# Antibody substitutions against Death-on-curing protein

Our target is Death-on-curing protein from Pseudomonadota: MSSWRWIRADLVYAVHEIQLARHGGLDGIRDKNAVESALARPEQLDAYGNPKPDTADLAAAYAYGFARNHGFSDGNKRTAWVIARVFLADNGLSLQFSEIDAIHTMESVANGSLEEKQLADWFRQRIV

We start from this antibody Fv: VH: QVQLQESGPGLVKPSETLSLTCTVSGFSVSSAHWHWVRQAPGKGLEWLGVIYHDGGTDYNTPFTSRLTISVDTSKNQFSLKLSSVTAADTAVYYCARESTDSLVHWGQGTLVTVSS VL: EIVLTQSPDFQSVTPKEKVTITCRASQSVSSFVHWYQQKPDQSPKLLIKHATLLNSGIPSRFSGSGSGTDFTLTINSLEAEDAATYYCQQSYDNPYTFGQGTKLEIK

Here is the predicted structure of the unmutated complex.
């Protein structure tokens, strides 16, 4: 049984709504199974992963899943970033980053040039 | 603020086509998904269908052969046509805006009576 | 199609009391349940979205809980203006479906 505080589905929808209100874009869920899969992957990785994932691996699983699975019509990248940060904060961890670096990193995740393990390393280097 | 207003004839003869328009203000019709819901007098809510911002539609099973939902982006409107109506189609008809699957904004509703 | 069954169909309640309305889905709908309030001759009004999220402008005495198949709407201290019919609705799968409604009256 995991001791992590996991991201709740209702938080994902609330975060997405806020991102659309602030930044615009097309409203709606394009693929509910994609949203569900992005939510489930970090918990599955913790339950069955070898080696056992650390918090950076789990944050990256959230961010990669939401940015790549295209569950929402718009706002997937920004939602992905915020969800990963909330996961770390809910588990007592702080992240130090420059905003420009974070934007470029999430753009690289979304366009496929940065893999999930590389994103995990990015988080691991910035967790304090 | 987002406002939705249904318009159309309140009386329709049996076997004819029920036609309603929802005029949207304060929001672009091309940026969301739009729904029609109806409520027969004294009854519960019945979902009719949705039109997505890409023009695709999904209709409730009993209506797949009779219902058409369409969008007119130049007028910022979406519309409902229900063919071959009977007295069972008498209801208050609501248009609604979806935000992340919930129906957040509703029109005031318009009563359509199907009668000879 | 996913059937939503509400309980009770009708409830007469004293002001300031706690009210609980349940919604049971015929299959899992995850958190894709929403609650609406409808007063006579008015359009439905969204109260709770995604099982637990209070919609903007809705009083905090309203709350929602549940996931999967069993969902609950709670009014912690009923006010006279809360007399209405309440509907749950699922958006997990098309067609969207509503519960049959729960009518609340004030004693």

Every structure and every effect on binding here is a computed estimate, and none has been tested by experiment.

## CDR-H2 and CDR-L3

Our first trial is H53R in the heavy chain (HC), which, like the light chain (LC), we number sequentially. It gives a far poorer predicted binder than the starting design. The original histidine, in CDR-H2, rests against target L26 and hydrogen bonds to target S73. With arginine, the complex cannot be modeled reliably, so we can only infer that a long, flexible side chain is a poor stand-in for a compact polar ring. The starting design remains the template, meaning the best design so far, on which the next trial is built and against which it is judged.

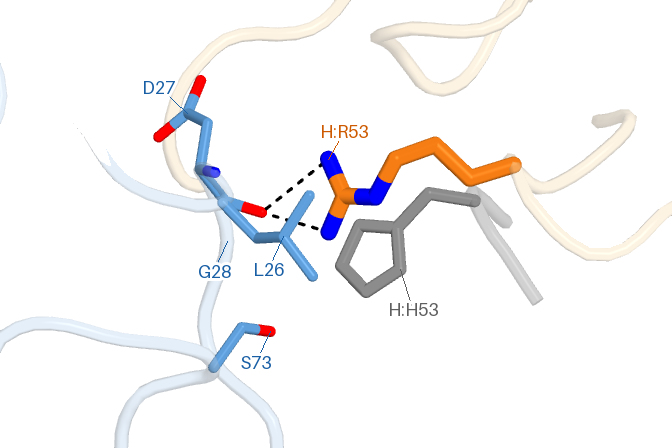
HC H53R, with the old side chain in gray, the new one in orange, and target L26, D27, G28 and S73 in blue. Each close-up shows one of several predicted models, with close polar atoms joined by dashes; the text follows the consensus of the predictions, so the two can differ.

Over in CDR-L3, we try LC S91G, which is expected to hurt badly. The serine hydrogen bonds to target K32 through its backbone. Glycine could in principle do the same, but we have no dependable structure to check. Perhaps its extra flexibility unsettles the loop.

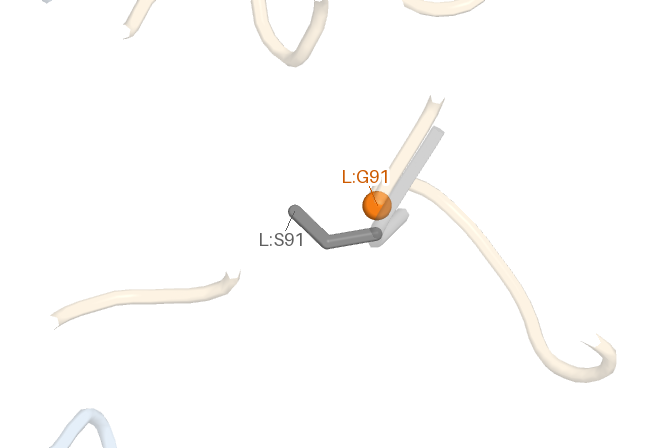
LC S91G, with no target residue near enough to be drawn.

Back in CDR-H2, HC H53P is predicted to be very harmful. Again, the binding geometry is uncertain. Proline's side chain cannot replace the hydrogen bond to target S73, and its ring restricts the backbone. Taken with the arginine result, this suggests that histidine's shape and polarity suit the site.

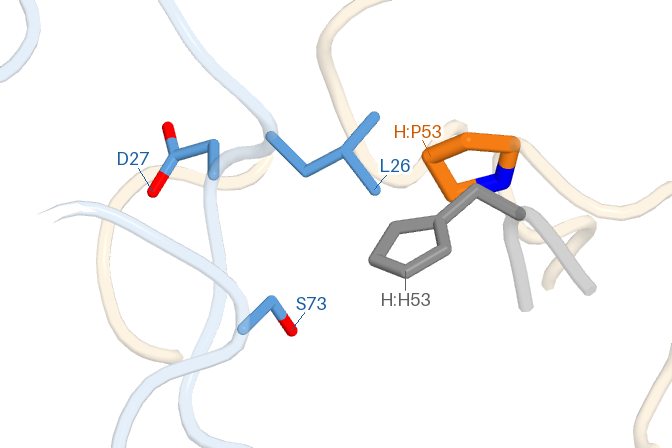
HC H53P beside target L26, D27 and S73.

Next comes LC Y92K in CDR-L3, and this variant is predicted to bind more tightly. The tyrosine only grazes target K32, and the lysine lies just as lightly against target K32 and N33. Meanwhile, HC T100 gains a backbone-to-backbone hydrogen bond with target I29, and HC D101 trades its salt bridge to target K32 for packing. These mixed changes offer no clear explanation for the gain. LC Y92K joins the template.

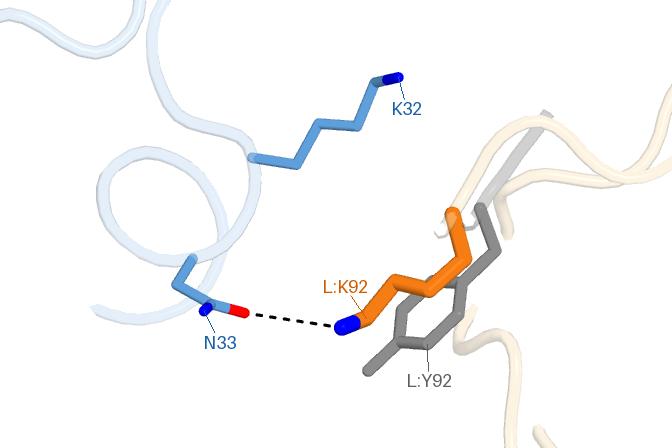
LC Y92K with target K32 and N33.

One position earlier, LC S91Y is expected to reduce affinity sharply. No trustworthy model emerges, so the fate of serine's backbone bond to target K32 is unknown. An aromatic ring may be awkward to accommodate here.

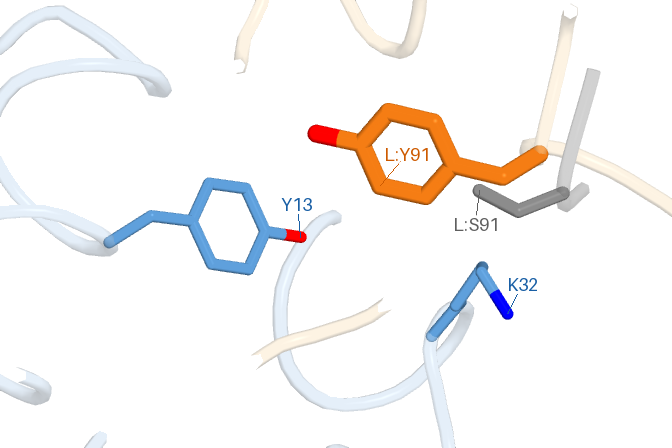
LC S91Y near target Y13 and K32.

## The CDR1 and CDR3 loops

What about LC S30I, in CDR-L1? It is a poorer predicted binder than the template. Serine donates a hydrogen bond to target E36, whereas isoleucine merely leans against it. The likely cost is that a carboxylate loses a polar partner and gets hydrocarbon in return, so we keep the serine.

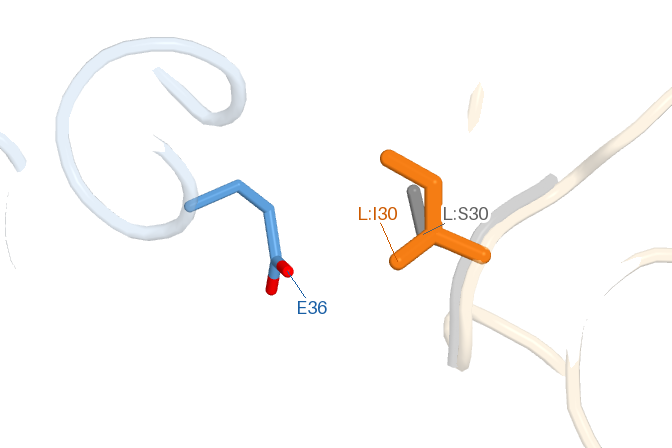
LC S30I next to target E36.

In CDR-H3, HC S99R is predicted to bind far more weakly. The serine hydrogen bonds to target D27, which also forms a salt bridge with HC R97. Another positive charge might look attractive here, but the variant yields no reliable arrangement. Possibly a space that suits a small hydroxyl cannot take an arginine.

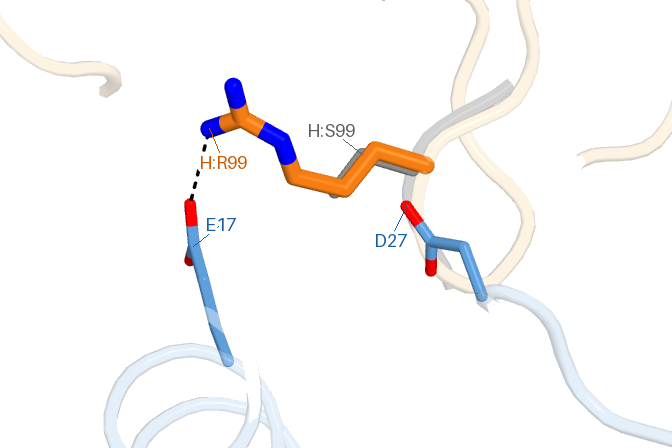
HC S99R with target E17 and D27.

Now we make the same substitution in CDR-H1, HC S31R, where it is expected to enhance affinity. The backbone-to-backbone hydrogen bond with target D27 survives, and the arginine adds a hydrogen bond to the backbone of target G25. Its reach plausibly lets it engage more of this target loop without giving up the existing contact. We carry it forward alongside LC Y92K.

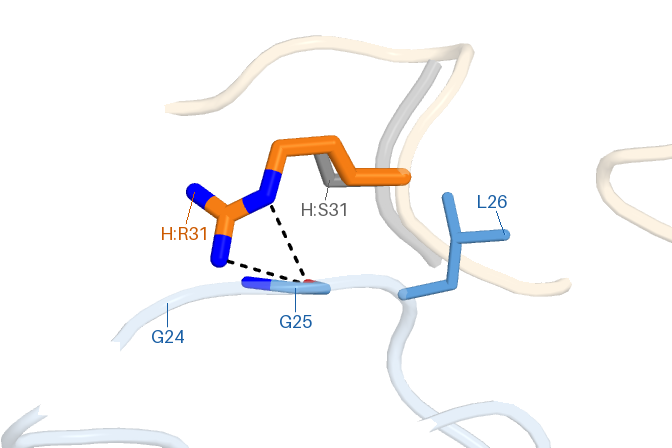
HC S31R alongside target G24, G25 and L26.

Returning to CDR-L3, we try LC S91L, which is predicted to be harmful. Leucine keeps the backbone hydrogen bond that serine makes to target K32, so the contacts do not account for the decline. The template stays as it is.

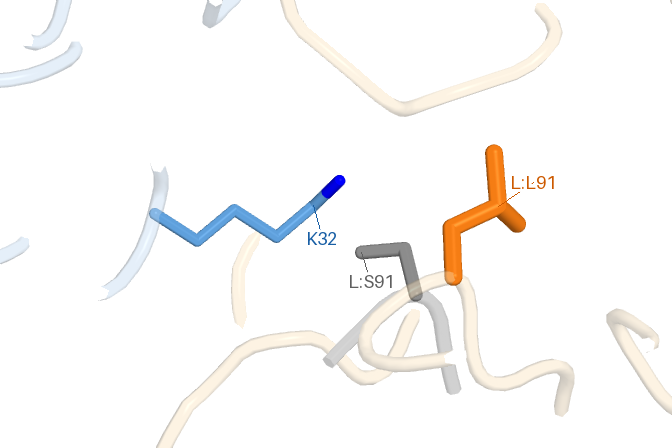
LC S91L beside target K32.

Our next trial pairs neighbors in CDR-H3, HC T100Y + D101E, and is expected to hurt a great deal. In the template, both residues lie against target I29. The threonine also has a backbone hydrogen bond to target D27, and the aspartate touches target K32. The variant cannot be placed on the target with any certainty. Enlarging both side chains may crowd the loop, but this trial cannot divide the blame.

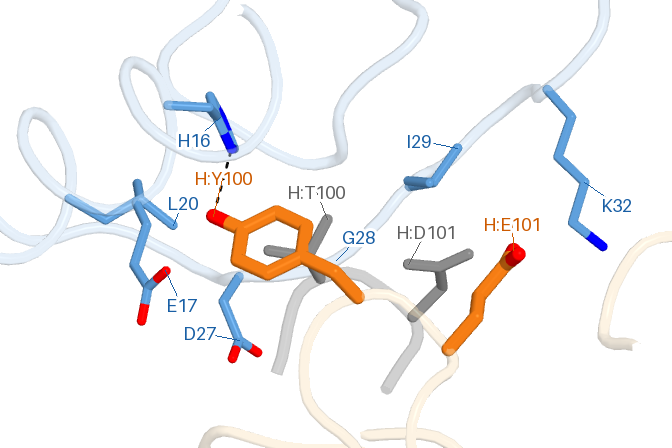
HC T100Y + D101E among target H16, E17, L20, D27, G28, I29 and K32.

We then combine CDR-H1 and CDR-L3 substitutions, HC H33Y + LC S91R, and get a better predicted binder. The histidine only brushes target D27, G28 and I29, while the tyrosine settles against target G28 and hydrogen bonds to target S73, a bond that HC H53 gives up. Glycine leaves the backbone exposed, which can make a good seat for a flat ring.

The arginine keeps the backbone bond to target K32, although it brings a positive charge close to that lysine. Elsewhere, HC T100 gains a hydrogen bond to target D27, and HC D101 goes from packing against target K32 back to a salt bridge. Neither substitution is tried alone, so neither earns the credit by itself. Both enter the template.

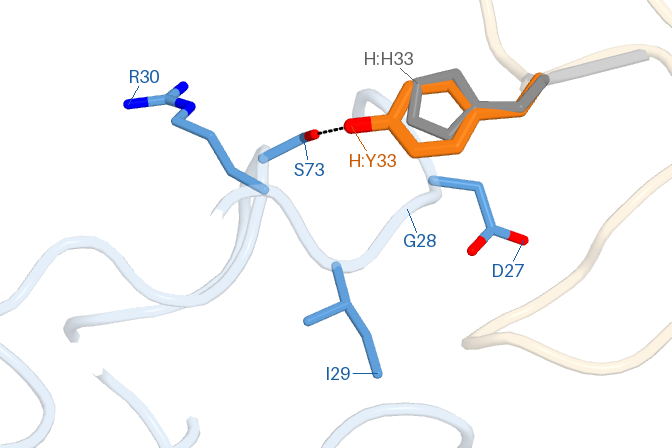
HC H33Y with target D27, G28, I29, R30 and S73.

Staying in CDR-H1, HC Y33W is expected to reduce affinity. Tryptophan spreads across target G28, I29 and R30, but tyrosine's hydrogen bond to target S73 disappears, as does the newly gained bond from HC T100 to target D27. Broader packing apparently does not repay those polar losses, and the tyrosine stays.

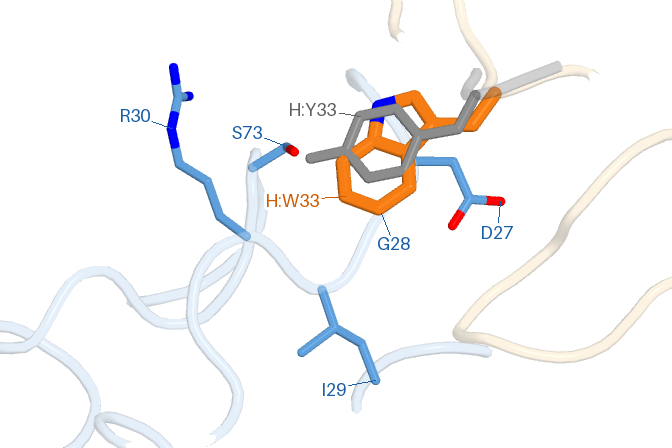
HC Y33W with target D27, G28, I29, R30 and S73.

## Around CDR-L2 and the CDR3 loops

With LC L53V + R91Y, the Fv is predicted to bind much more weakly. In CDR-L2, leucine covers target D10 and A14 on a helix, while the shorter valine reaches only D10. In CDR-L3, tyrosine retains the backbone bond to target K32, packs against that lysine and removes the like charge.

LC Y96 also gains a hydrogen bond to target K32, HC Y33 now touches target I29, and HC T100 forms a backbone bond with that isoleucine. However, HC S99 and T100 lose hydrogen bonds to target D27, and HC D101 loses its salt bridge to target K32. Those losses may outweigh the gains. The earlier LC S91Y result casts suspicion on the tyrosine, but we cannot separate it from the valine here, and we keep neither.

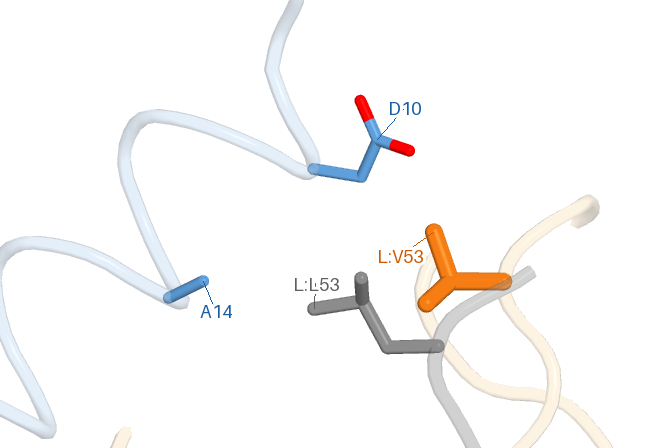
LC L53V beside target D10 and A14.

Now take HC D101E on its own. This CDR-H3 substitution is predicted to be strongly harmful. Glutamate preserves the contact with target I29 and the salt bridge to target K32, and even adds packing against that lysine. The losses lie elsewhere: LC L53 leaves target D10, and LC K92 loses a hydrogen bond to target N33. The extra methylene may shift how the Fv sits, though the contacts only partly explain so large an effect.

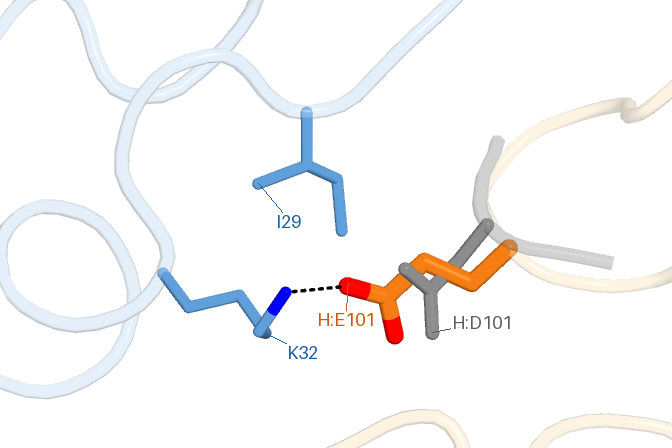
HC D101E with target I29 and K32.

In the framework beside CDR-L2, LC K49H makes a far poorer predicted binder. Lysine forms a salt bridge with target E17, whereas histidine scarcely reaches it. Being shorter and mostly uncharged at neutral pH, histidine probably cannot supply the same attraction. The lysine stays.

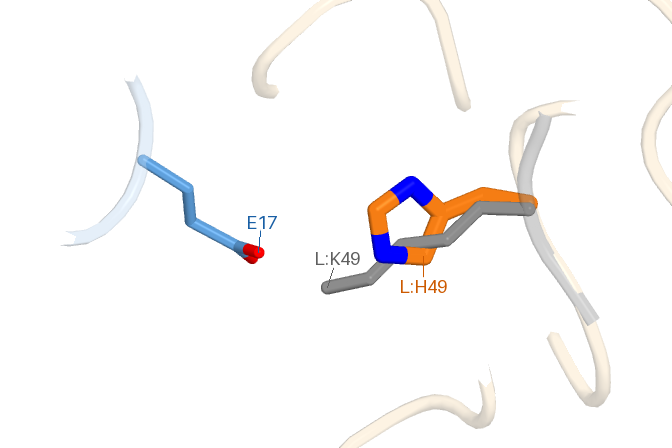
LC K49H next to target E17.

## The interface as a whole

The best design in this series carries HC S31R + H33Y and LC S91R + Y92K. It is a far better predicted binder than the start, and its interface is modeled with confidence.

Here is its sequence: VH: QVQLQESGPGLVKPSETLSLTCTVSGFSVSRAYWHWVRQAPGKGLEWLGVIYHDGGTDYNTPFTSRLTISVDTSKNQFSLKLSSVTAADTAVYYCARESTDSLVHWGQGTLVTVSS VL: EIVLTQSPDFQSVTPKEKVTITCRASQSVSSFVHWYQQKPDQSPKLLIKHATLLNSGIPSRFSGSGSGTDFTLTINSLEAEDAATYYCQQRKDNPYTFGQGTKLEIK

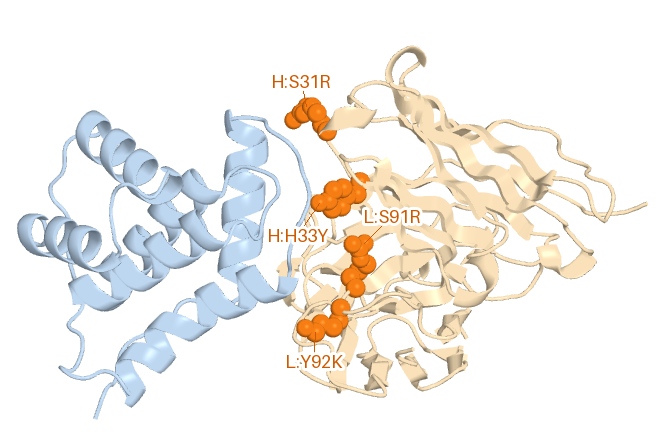
The whole final complex, with the target in pale blue, the binder in pale orange, and side chains that differ from the start as orange spheres.

So what does this target want? Along the target loop from G25 to I29, the predictions favor hydrogen bonds backed by close packing. A long donor, HC R31, reaches the backbone of target G25, and a compact polar ring, HC H53, lies against target L26. Target D27 is held by positively charged HC R97 and the small hydroxyl residues HC S99 and T100. At HC 33, tyrosine, which bonds to target S73, is preferred to tryptophan.

On the helices, the predictions favor well-placed polar partners: LC K49 for target E17, LC S30 for target E36, and the short acid HC D101 for target K32. LC L53 covers target D10 and A14, while the rings of LC F32 and H50, which no trial varies, meet target Y13. Lysine is favored over tyrosine at LC 92, but LC R91 is supported only in company with HC Y33.

The predictions argue against arginine or proline at HC 53, against glycine, leucine or tyrosine at LC 91, and against the larger side chains tried in CDR-H3, even when the charge is conserved. Above all, they favor keeping the polar contacts to target D27, K32, E17 and E36 over trading them for extra packing.